This binder is a nanobody, a single antibody domain that grips its target mainly through three loops, CDR1, CDR2 and CDR3. The target is the putative pre-16S rRNA nuclease from a Clostridiales bacterium, and the sequence shown may be only one domain of it. Nobody has made or tested any binder described here: the structures are computed, and every effect on binding is a prediction.

Target sequence: MQYFRKMGIDYGKARMGVAFSDLSCTIASADHIYKTQTEEKDLQYFKSLIAQKSVNLVVFGLPLNADGTVCEMTEVVQSFANKLKDFANVEVAFQDERYTSFEAEEYLKEAGIKWEKRKELLDKVSAQIILQNYLDEHPKQ

Starting binder sequence: QVQLVESGGGLVQVGGSLRLSCVVSGSRSGITGMGWYRQAPGKRREMVADIILNDNIIYAGSVKGRFTISRDNAKKTSYLQMNNVKPEDTGVYYCRLFLSRIYWGQGTQVTVSS

This is the structural model for those sequences.
């Protein structure tokens, strides 16, 4: 029986947070921060990572205005996701991320992590939240 | 629905030990981001021990070396081993789970008597 992981991406122009699911696709775990480079380098990087981790679905956080309408970053993320879908031959999905920064910040604050270290972790925590929300809303059975 | 149930609290003498357990139900499998927090009377809830993003274990300075957090993913359970307890460890102990949001248990009372 072949097993696949899901990947979560908190897309950013400077940095991207990356999370992976377990093989049962029930728990998301933050993995690392990737420093954004050129689009060509970014696509190649993720194509290689997708193959290495046996990923069959990449879930992108979808940045929206507070009222749920699209913003300029919405189109940026959708454009990159569609290019990755074709380039890496992988499925992509989107997850509303309007609350991820608040949840990430509250989690780290409650643990007593200082502002400087929180800044380093936020993208990772956000990527985990994005992926975990997706997994919870789309159970395998 | 995700629910957290703490157990193992009670009365313990200064210098003694207790082991707290927190069982997670309603989650499909596995757990991540488990922590233990406590609230003394008249005080704010404070972190005791936390496993951040399954990577790093952090302890409050007041319990470092005396308390140990651990977990058993197969049993969906987090543990807090409390050794060499002091009067200032008295309070209600809550487990915390982080998946996409924070979940709290109902709390278990620990009372340290001399």
């Amino acid at each position: 029986m072949q097993y696949f992981r899901k990947m979560g991406i908190d897309y950013g122009k400077a940095r991207m947070g990356v999370a992976f699911s377990d093989l049962s696709c029930t728990i998301a775990s933050a993995d690392h921060i990737y420093k954004t480079q050129t689009e060509e380098k970014d696509l190649q990087y993720f194509k290689s990572l997708i193959a290495q981790k046996s990923v069959n679905l990449v879930v992108f956080g979808l940045p929206l205005n507070a009222d749920g309408t699209v913003c300029e970053m919405t189109e940026v993320v959708q454009s990159f996701a569609n290019k990755l879908k074709d380039f890496a031959n992988v499925e992509v999905a989107f997850q509303d991320e309007r609350y991820t920064s608040f949840e990430a910040e509250e989690y780290l604050k409650e643990a007593g992590i200082k502002w400087e270290k929180r800044k380093e972790l936020l993208d990772k925590v956000s990527a985990q939240i994005i992926l975990q929300n997706y997994l919870d809303e789309h159970p395998k059975q | 629905q995700v629910q957290l149930v703490e157990s193992g609290g009670g009365l313990v003498q200064v210098g003694g030990s207790l082991r707290l357990s927190c069982v997670v139900s309603g989650s499909r499998s596995g757990i991540t981001g488990m922590g233990w927090y406590r609230q003394a009377p008249g005080k704010r809830r404070e972190m005791v021990a936390d496993i951040i993003l399954n990577d790093n274990i952090i302890y409050a300075g007041s319990v470092k070396g005396r308390f140990t957090i651990s977990r058993d993913n197969a049993k969906k359970t987090s543990y807090l081993q409390m050794n060499n307890v002091k009067p200032e460890d008295t309070g209600v102990y809550y487990c915390r789970l982080f998946l996409s949001r924070i979940y709290w248990g109902q709390g278990t009372q620990v009372t340290v008597s001399s």

Residues are counted sequentially along each chain, not by an antibody numbering scheme. The starting design sits across the target's helices, with target Tyr107 near the center. In CDR2, binder Ile52 and Leu53 lie against Tyr107, and binder Asp55 forms a salt bridge with target Lys124. In CDR3, binder Arg96 hydrogen-bonds to the backbone of Tyr107, while Phe98 covers target Tyr107, Val125 and Ile129. In CDR1, binder Arg28 pairs with target Asp136. This design is the first baseline; a mutant replaces it only if it is predicted to bind better.

Problem: Two neighbors in CDR3 change together, Phe98Arg and Leu99Asp. In the baseline, Phe98 rests on target Tyr107, Val125 and Ile129, and Leu99 on target Gln132. Does this pair of edits improve predicted binding to the target?

Solution: No, predicted binding becomes far worse, and the baseline stays. The model finds no trustworthy placement for either new side chain. A likely reason is that charged groups replace nonpolar ones on a largely greasy patch, though the two edits can't be separated.

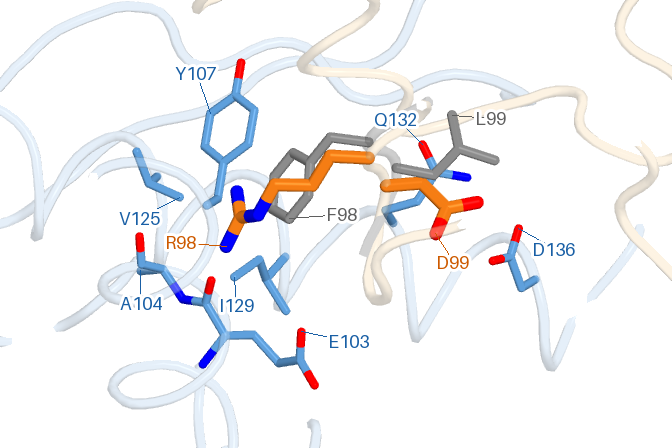
Binder edits Phe98Arg and Leu99Asp, with the old side chains in gray, the new ones in orange and target residues including Tyr107, Val125, Ile129 and Gln132 in blue. The close-ups each come from a single predicted structure, whose polar contacts are dashed; the discussion ignores those that don't recur across predictions.

Problem: Now take Thr32Leu, in CDR1. The baseline's Thr32 only grazes target Ile27, Ala28 and Gln128. True or false: this mutant is predicted to bind the target less tightly than the baseline does.

Solution: True, it is predicted to bind less tightly, so the baseline stays. Leu32 does gain contact with target Val125, Gln128 and Ile129. Elsewhere, however, binder Leu53 lets go of Tyr107 and binder Asp55 loses its salt bridge with Lys124. The local gain probably doesn't repay those losses in CDR2.

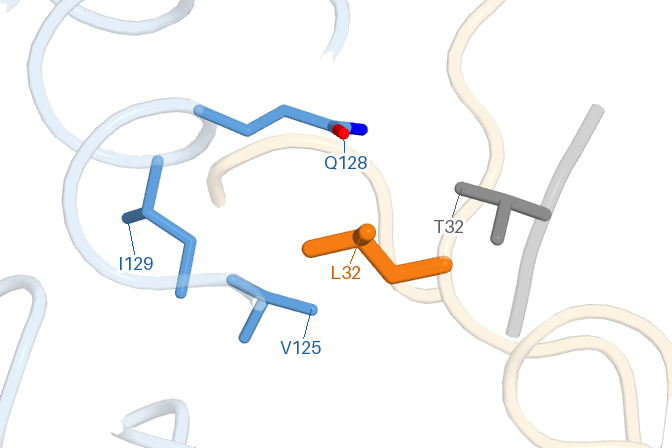
Binder edit Thr32Leu beside target Val125, Gln128 and Ile129.

Problem: The next mutant carries Ile51Tyr in CDR2 and Ser100Tyr in CDR3. Ile51 scarcely meets target Tyr107; Ser100 sits against target Ile129 and Gln132 and hydrogen-bonds to Asn133. Would you be able to tell me whether these edits damage the predicted interface?

Solution: Yes, predicted binding likely suffers, and the baseline stays. Tyr51 adds a backbone hydrogen bond to Tyr107, but Tyr100 moves onto target Asn133 and Asp136, giving up Ile129 and Gln132. Binder Tyr37 also loses its hydrogen bonds to the backbone of Glu110 and Ala111. Perhaps the larger side chains disturb a fit that suited smaller ones; which edit matters more is unknown.

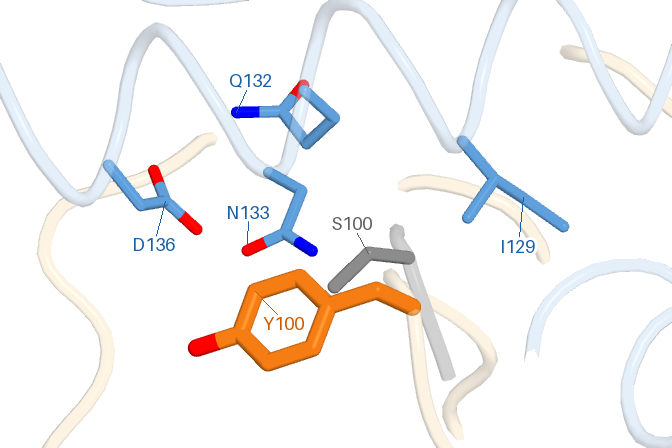
Binder edit Ser100Tyr near target Ile129, Gln132, Asn133 and Asp136.

Problem: Consider Asn56Tyr, in CDR2. Asn56 has no steady contact with the target. Can you please tell me, is this mutant predicted to be better, worse or the same as the baseline for binding?

Solution: Better, by prediction, and it becomes the new baseline. Tyr56 now lies across target Ile113, Lys117 and Leu121. In CDR1, binder Ser29 gains contact with Gln132 and a hydrogen bond to Asp136, while Arg28 loses its salt bridge with Asp136. The broad aromatic ring likely helps by covering surface that Asn56 left untouched.

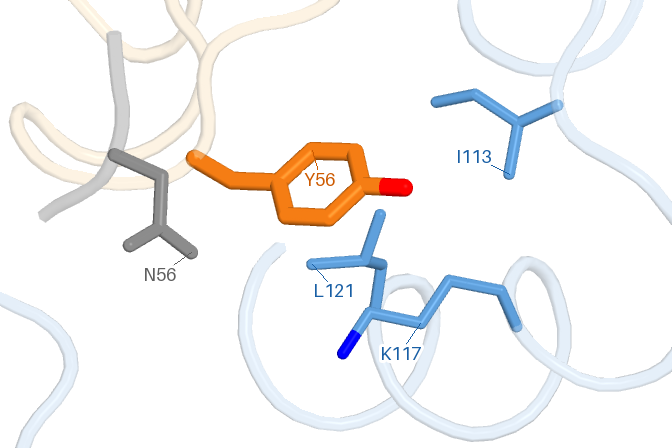
Binder edit Asn56Tyr with target Ile113, Lys117 and Leu121.

Problem: Two edits come next, Ser29Thr in CDR1 and Arg101Asn in CDR3. In the new baseline, Ser29 touches target Gln132 and hydrogen-bonds to Asp136, while Arg101 only brushes target Glu103. Does this mutant improve predicted binding?

Solution: No, predicted binding gets worse; the baseline stays. Thr29 still lies against Asp136 but loses the hydrogen bond and the contact with Gln132. Asn101 brushes Glu103 much as Arg101 did. Losing Ser29's polar contacts may be part of the cost, although Arg101Asn also removes a positive charge near an acidic residue.

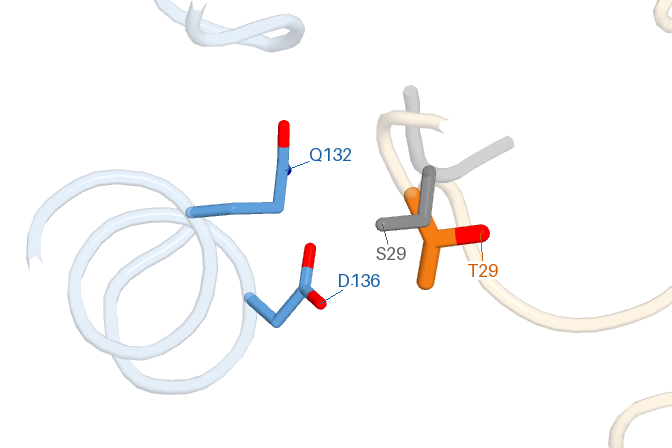
Binder edit Ser29Thr at target Gln132 and Asp136.

Problem: Thr32Tyr in CDR1 is joined by Leu99Arg in CDR3. Thr32 now rests on target Val125 and Ile129 and hydrogen-bonds to Gln128; Leu99 just reaches target Ile129. True or false: the mutant is predicted to bind less tightly than the baseline.

Solution: True, it is predicted to bind less tightly, and the baseline stays. Arg99 gains a salt bridge with target Asp136 and a hydrogen bond to the backbone of Thr26. Tyr32, though, meets only Gln132, and binder Ser29 and Gly30 lose their polar contacts there. New charge pairing apparently doesn't make up for what CDR1 gives away.

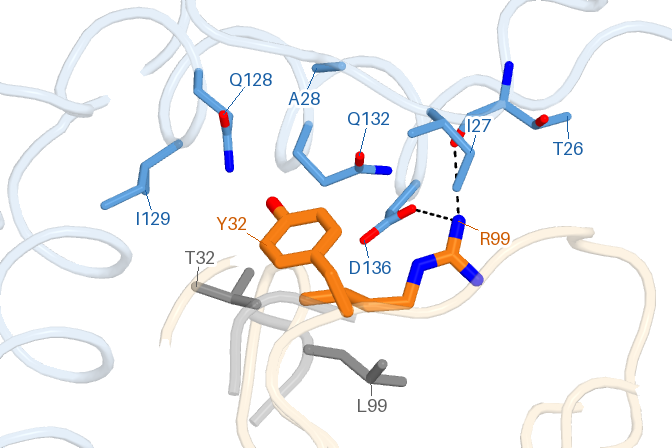
Binder edits Thr32Tyr and Leu99Arg among target residues including Thr26, Gln128, Ile129, Gln132 and Asp136.

Problem: Ser29Asn is tried alone. Ser29 touches target Gln132 and hydrogen-bonds to Asp136. Would you be able to tell me whether this edit damages the predicted interface?

Solution: Yes, predicted binding likely suffers, so the baseline stays. Asn29 merely skims target Thr26 and Ile27. Binder Gly30 loses its backbone hydrogen bond to Gln132, and Thr32 leaves Val125 and Ile129. Asn is polar too, so the larger size, rather than polarity, may be the trouble.

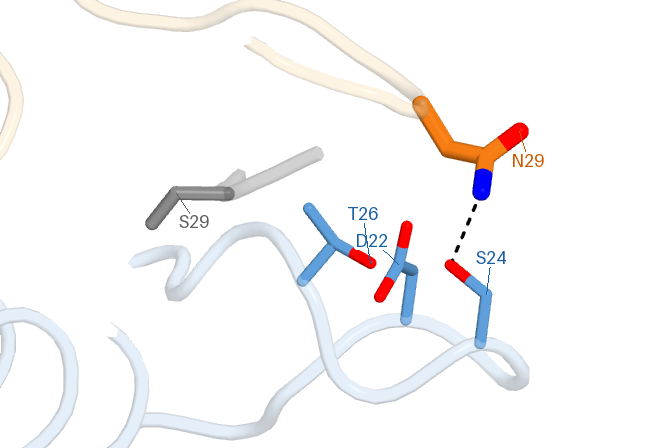
Binder edit Ser29Asn with target Asp22, Ser24 and Thr26.

Problem: Gly33Ile in CDR1 arrives with Phe98Gln in CDR3. Gly33 barely meets target Tyr107, whereas Phe98 covers target Glu103, Ala104, Tyr107 and Ile129. Can you please tell me, is this mutant predicted to be better, worse or the same as the baseline?

Solution: Worse, and by a large predicted margin; the baseline stays. Ile33 gains Tyr107 and Leu108, but Gln98 keeps only Ala104 and Tyr107. A polar side chain is probably a poor replacement for a nonpolar one here, though Ile33 may share the blame.

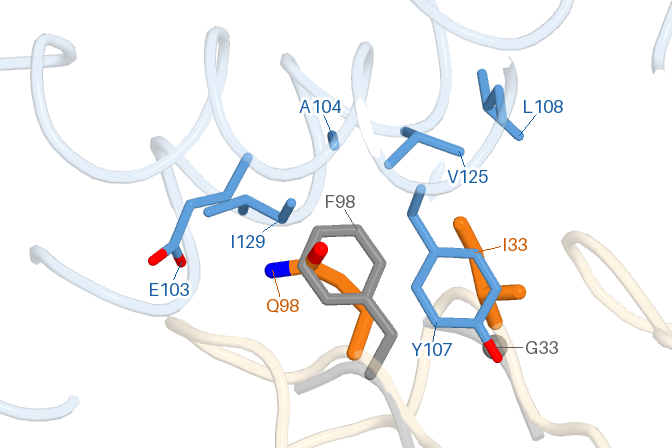
Binder edits Gly33Ile and Phe98Gln near target residues including Ala104, Tyr107, Leu108 and Ile129.

Problem: Asn54Glu in CDR2 is paired with Phe98Leu in CDR3. Asn54 has no steady target contact; Phe98 covers target Glu103, Ala104, Tyr107 and Ile129. Does this mutant improve predicted binding?

Solution: Yes, it is predicted to bind better and becomes the new baseline. Leu98 keeps Ala104, Tyr107 and Ile129, while Glu54 still touches nothing steadily. Leu98 plausibly preserves the greasy contact with less bulk, but the contacts don't show which edit brings the gain.

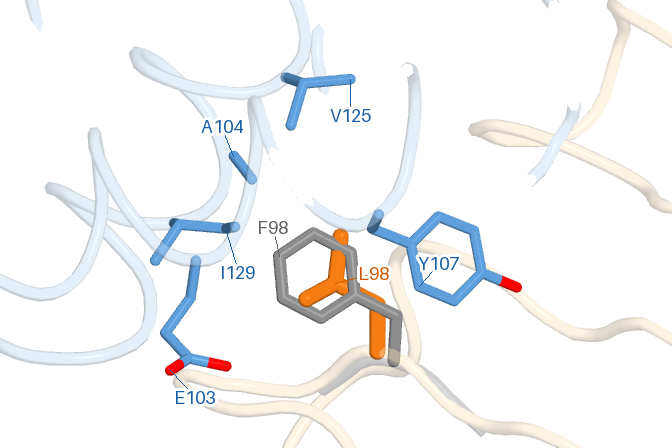
Binder edit Phe98Leu facing target Glu103, Ala104, Tyr107, Val125 and Ile129.

Problem: Gly30Ile in CDR1 and Arg96Ser in CDR3 change together. Gly30 makes a backbone hydrogen bond to target Gln132. Arg96 lies on target Tyr107, hydrogen-bonds to its backbone and forms a salt bridge with Glu110. True or false: the mutant is predicted to bind less tightly than the baseline.

Solution: True, less tightly by prediction, and the baseline stays. Ser96 still touches and hydrogen-bonds to Tyr107, but it can't pair with Glu110, and Ile30 has no steady contact. Losing Arg96's charge and reach likely contributes, even though binder Arg45 now pairs with Glu110.

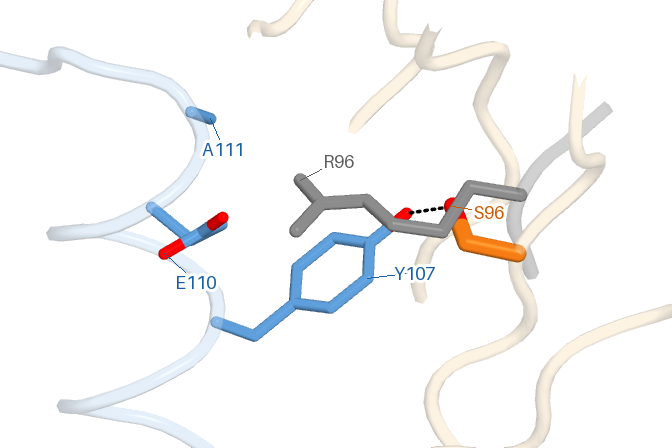
Binder edit Arg96Ser by target Tyr107, Glu110 and Ala111.

Problem: Ser29Arg in CDR1 comes with Ser100Phe in CDR3. Ser29 hydrogen-bonds to target Asp136; Ser100 lightly touches target Thr100, Glu103, Ile129 and Asn133. Would you be able to tell me whether these edits damage the predicted interface?

Solution: Yes, predicted binding likely suffers; the baseline stays. Arg29 only grazes Gln132 and Asp136, and Phe100 touches its neighbors as lightly as Ser100 did. Gly30's backbone hydrogen bond to Gln132 also disappears. Opposite charge alone evidently doesn't secure a steady contact between Arg29 and Asp136 in this model.

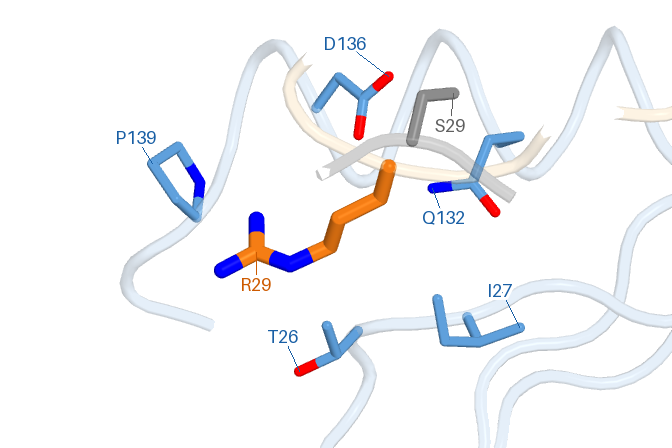
Binder edit Ser29Arg around target Thr26, Ile27, Gln132, Asp136 and Pro139.

Problem: Asp50Gln in CDR2 is combined with Arg96Asn in CDR3. Asp50 touches and hydrogen-bonds to target Tyr107; Arg96 grips Tyr107 and pairs with target Glu110. Can you please tell me, is this mutant predicted to be better, worse or the same as the baseline?

Solution: Worse, by a large predicted margin, so the baseline stays. The binder settles in a different pose, and neither Gln50 nor Asn96 holds any steady target contact. Removing two charged side chains that both engage Tyr107 probably undoes the anchoring, but their shares can't be divided.

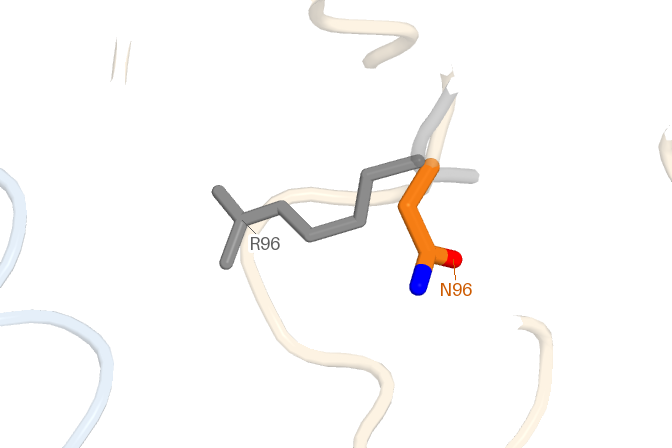
Binder edit Arg96Asn, with no target residue close enough to be drawn.

Problem: Two larger aromatic residues enter, Leu53Tyr in CDR2 and Leu98Trp in CDR3. Leu53 rests on target Lys124 and Val125; Leu98 rests on target Ala104, Tyr107 and Ile129. Does this mutant improve predicted binding?

Solution: No, predicted binding becomes far worse, and the baseline stays. Yet both residues gain neighbors: Tyr53 adds Ala30, and Trp98 adds Leu108 and Val125. Binder Tyr37 loses its hydrogen bond to the Glu110 backbone, and Thr32 leaves Ile129. Extra bulk may strain the fit, but the contacts alone don't explain so large a drop.

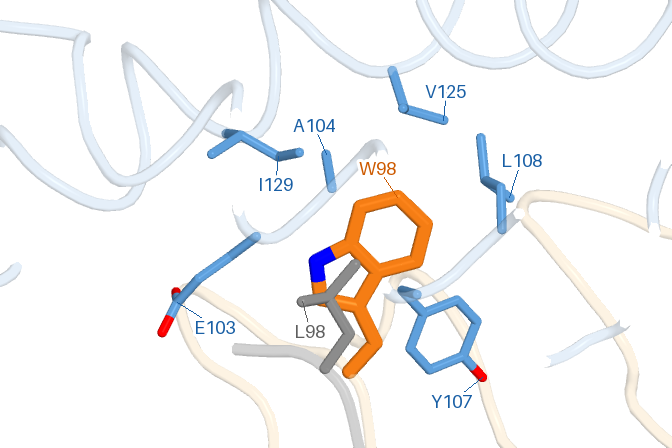
Binder edit Leu98Trp against target residues including Ala104, Tyr107, Leu108, Val125 and Ile129.

Problem: Gly30Leu in CDR1 is made with Leu98Ile in CDR3. Gly30 offers a backbone hydrogen bond to target Gln132; Leu98 touches target Ala104, Tyr107 and Ile129. True or false: the mutant is predicted to bind less tightly than the baseline.

Solution: True, far less tightly by prediction; the baseline stays. Ile98 keeps all three of Leu98's contacts. Leu30 turns against binder Ser29 instead of the target, and the hydrogen bonds to Gln132 and Asp136 vanish. Those losses may matter, but the contacts don't fully account for the size of the fall.

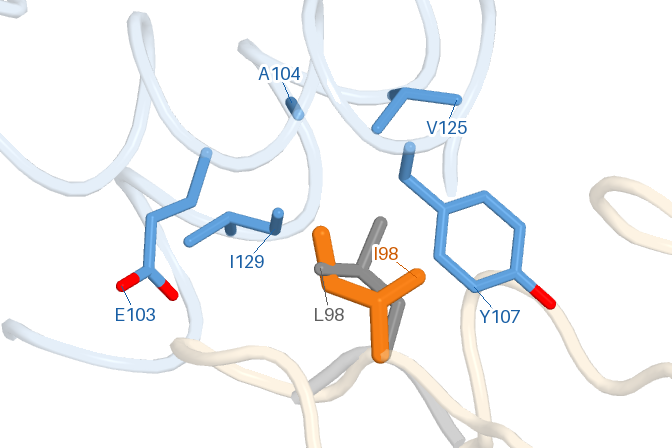
Binder edit Leu98Ile near target Glu103, Ala104, Tyr107, Val125 and Ile129.

Problem: Leu99Phe, in CDR3, stands alone. Leu99 makes only light contact with target Ile129. Would you be able to tell me whether this edit damages the predicted interface?

Solution: Yes, predicted binding likely suffers, and heavily; the baseline stays. Phe99 presses on target Tyr107, Val125, Gln128 and Ile129, but the whole pose shifts. Binder Ser29 and Gly30 lose their hydrogen bonds to Asp136 and Gln132. The bulkier ring probably claims space at the expense of CDR1.

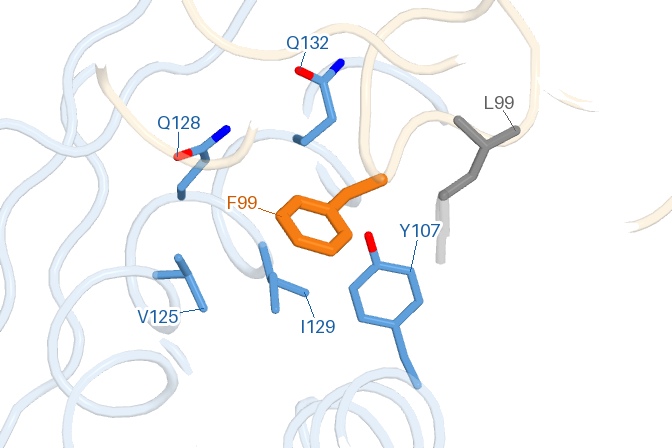
Binder edit Leu99Phe with target Tyr107, Val125, Gln128, Ile129 and Gln132.

Problem: Tyr56Asn puts the original residue back in CDR2, now within the current baseline. Tyr56 covers target Ile113, Lys117 and Leu121. Can you please tell me, is this mutant predicted to be better, worse or the same as the baseline?

Solution: About the same, by prediction, and the baseline keeps Tyr56. Asn56 retains only Leu121, but binder Ile52 and Leu53 now reach Leu121 and Ile58 reaches Ile113. These nonpolar neighbors likely fill in for the missing ring.

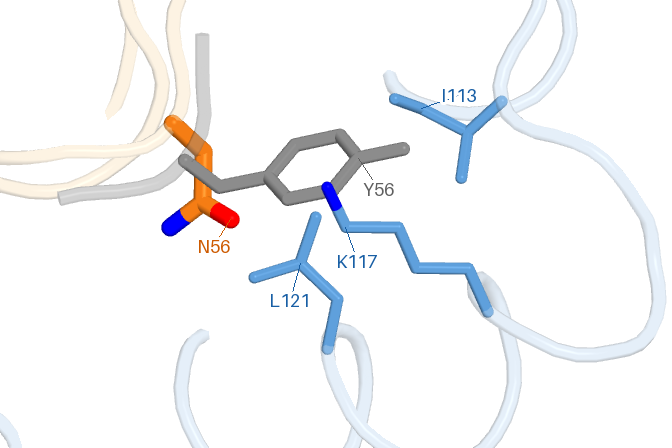
Binder edit Tyr56Asn alongside target Ile113, Lys117 and Leu121.

Problem: Gly33Glu is a single edit in CDR1. Gly33 barely meets target Tyr107. Does it improve predicted binding?

Solution: No, predicted binding becomes far worse, and the baseline stays. Glu33 in fact gains contact with Tyr107 and Val125 and a hydrogen bond to Gln128. Binder Gly30 loses its backbone hydrogen bond to Gln132, and Thr32 leaves Val125. Placing a negative charge against nonpolar Val125 is a plausible cost.

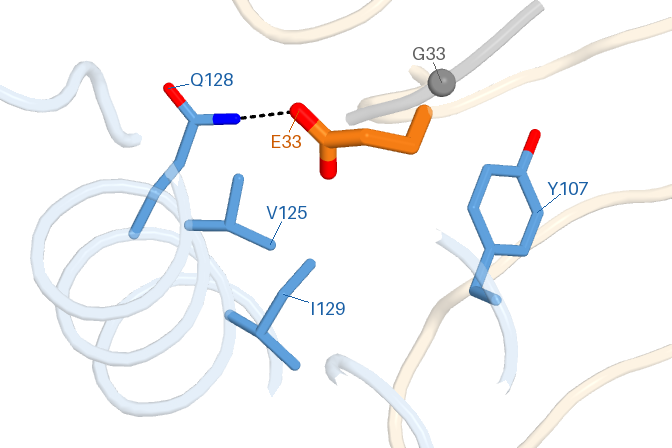
Binder edit Gly33Glu close to target Tyr107, Val125, Gln128 and Ile129.

Problem: Thr32Ala and Gly33Ala, adjacent in CDR1, change together. Thr32 rests on target Val125 and Ile129 and hydrogen-bonds to Gln128; Gly33 barely meets target Tyr107. True or false: the mutant is predicted to bind less tightly than the baseline.

Solution: False; it is predicted to bind more tightly, and it becomes the new baseline. Ala32 keeps only Ile129, while Ala33 now rests on Tyr107. Binder Ser29 regains Gln132, Asp50 adds Ala111, and Ile52 adds Ile113. Small nonpolar side chains probably let the neighboring loops sit closer, though the pair can't be split.

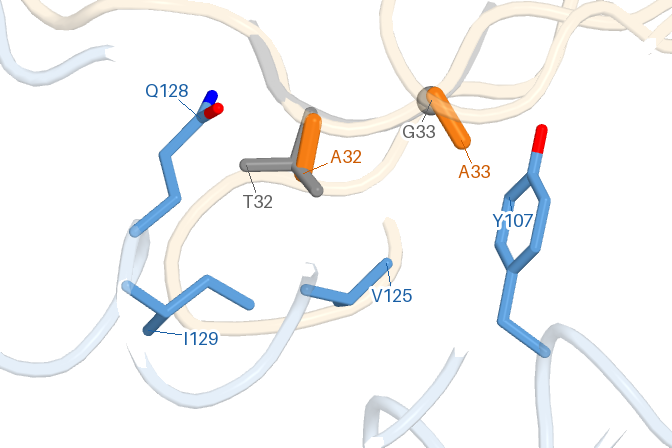
Binder edits Thr32Ala and Gly33Ala by target Tyr107, Val125, Gln128 and Ile129.

That last mutant is the overall best, predicted to bind far more tightly than the starting design. It carries Thr32Ala, Gly33Ala, Asn54Glu, Asn56Tyr and Phe98Leu.

Final binder sequence: QVQLVESGGGLVQVGGSLRLSCVVSGSRSGIAAMGWYRQAPGKRREMVADIILEDYIIYAGSVKGRFTISRDNAKKTSYLQMNNVKPEDTGVYYCRLLLSRIYWGQGTQVTVSS

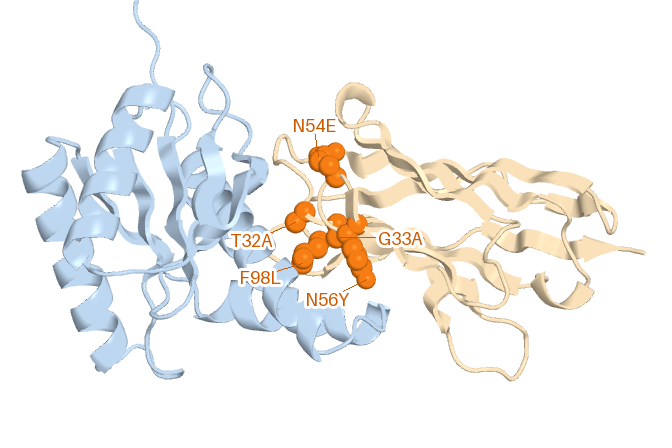
The whole final complex, with the target in pale blue, the binder in pale orange and the side chains that differ from the start as orange spheres.

What, then, does this target want from a binder? The predictions favor a close fit around target Tyr107. Binder Asp50 and Arg96 serve it with polar and charged contacts, and Arg96 also pairs with target Glu110; replacements at both positions fare worse, though always alongside other edits. At position 98, a medium-sized nonpolar residue looks best: Leu is favored, while Arg, Gln, Trp and even Ile appear in poorer mutants, each with a partner edit. Position 99 should stay Leu, since Phe alone is heavily penalized.

In CDR1, keep Ser29, whose small polar side chain meets target Gln132 and Asp136, and keep Gly30, whose backbone reaches Gln132. Small Ala residues suit positions 32 and 33 as a pair; avoid Leu at 32 and a charged Glu at 33. In CDR2, nonpolar Ile52 and Leu53 cover the helices, and Tyr56 can add cover over Ile113, Lys117 and Leu121, though its benefit depends on the rest of the design. Above all, be wary of adding bulk or charge just to collect contacts: several mutants here touch more of the target at the edited position and are still predicted to bind worse.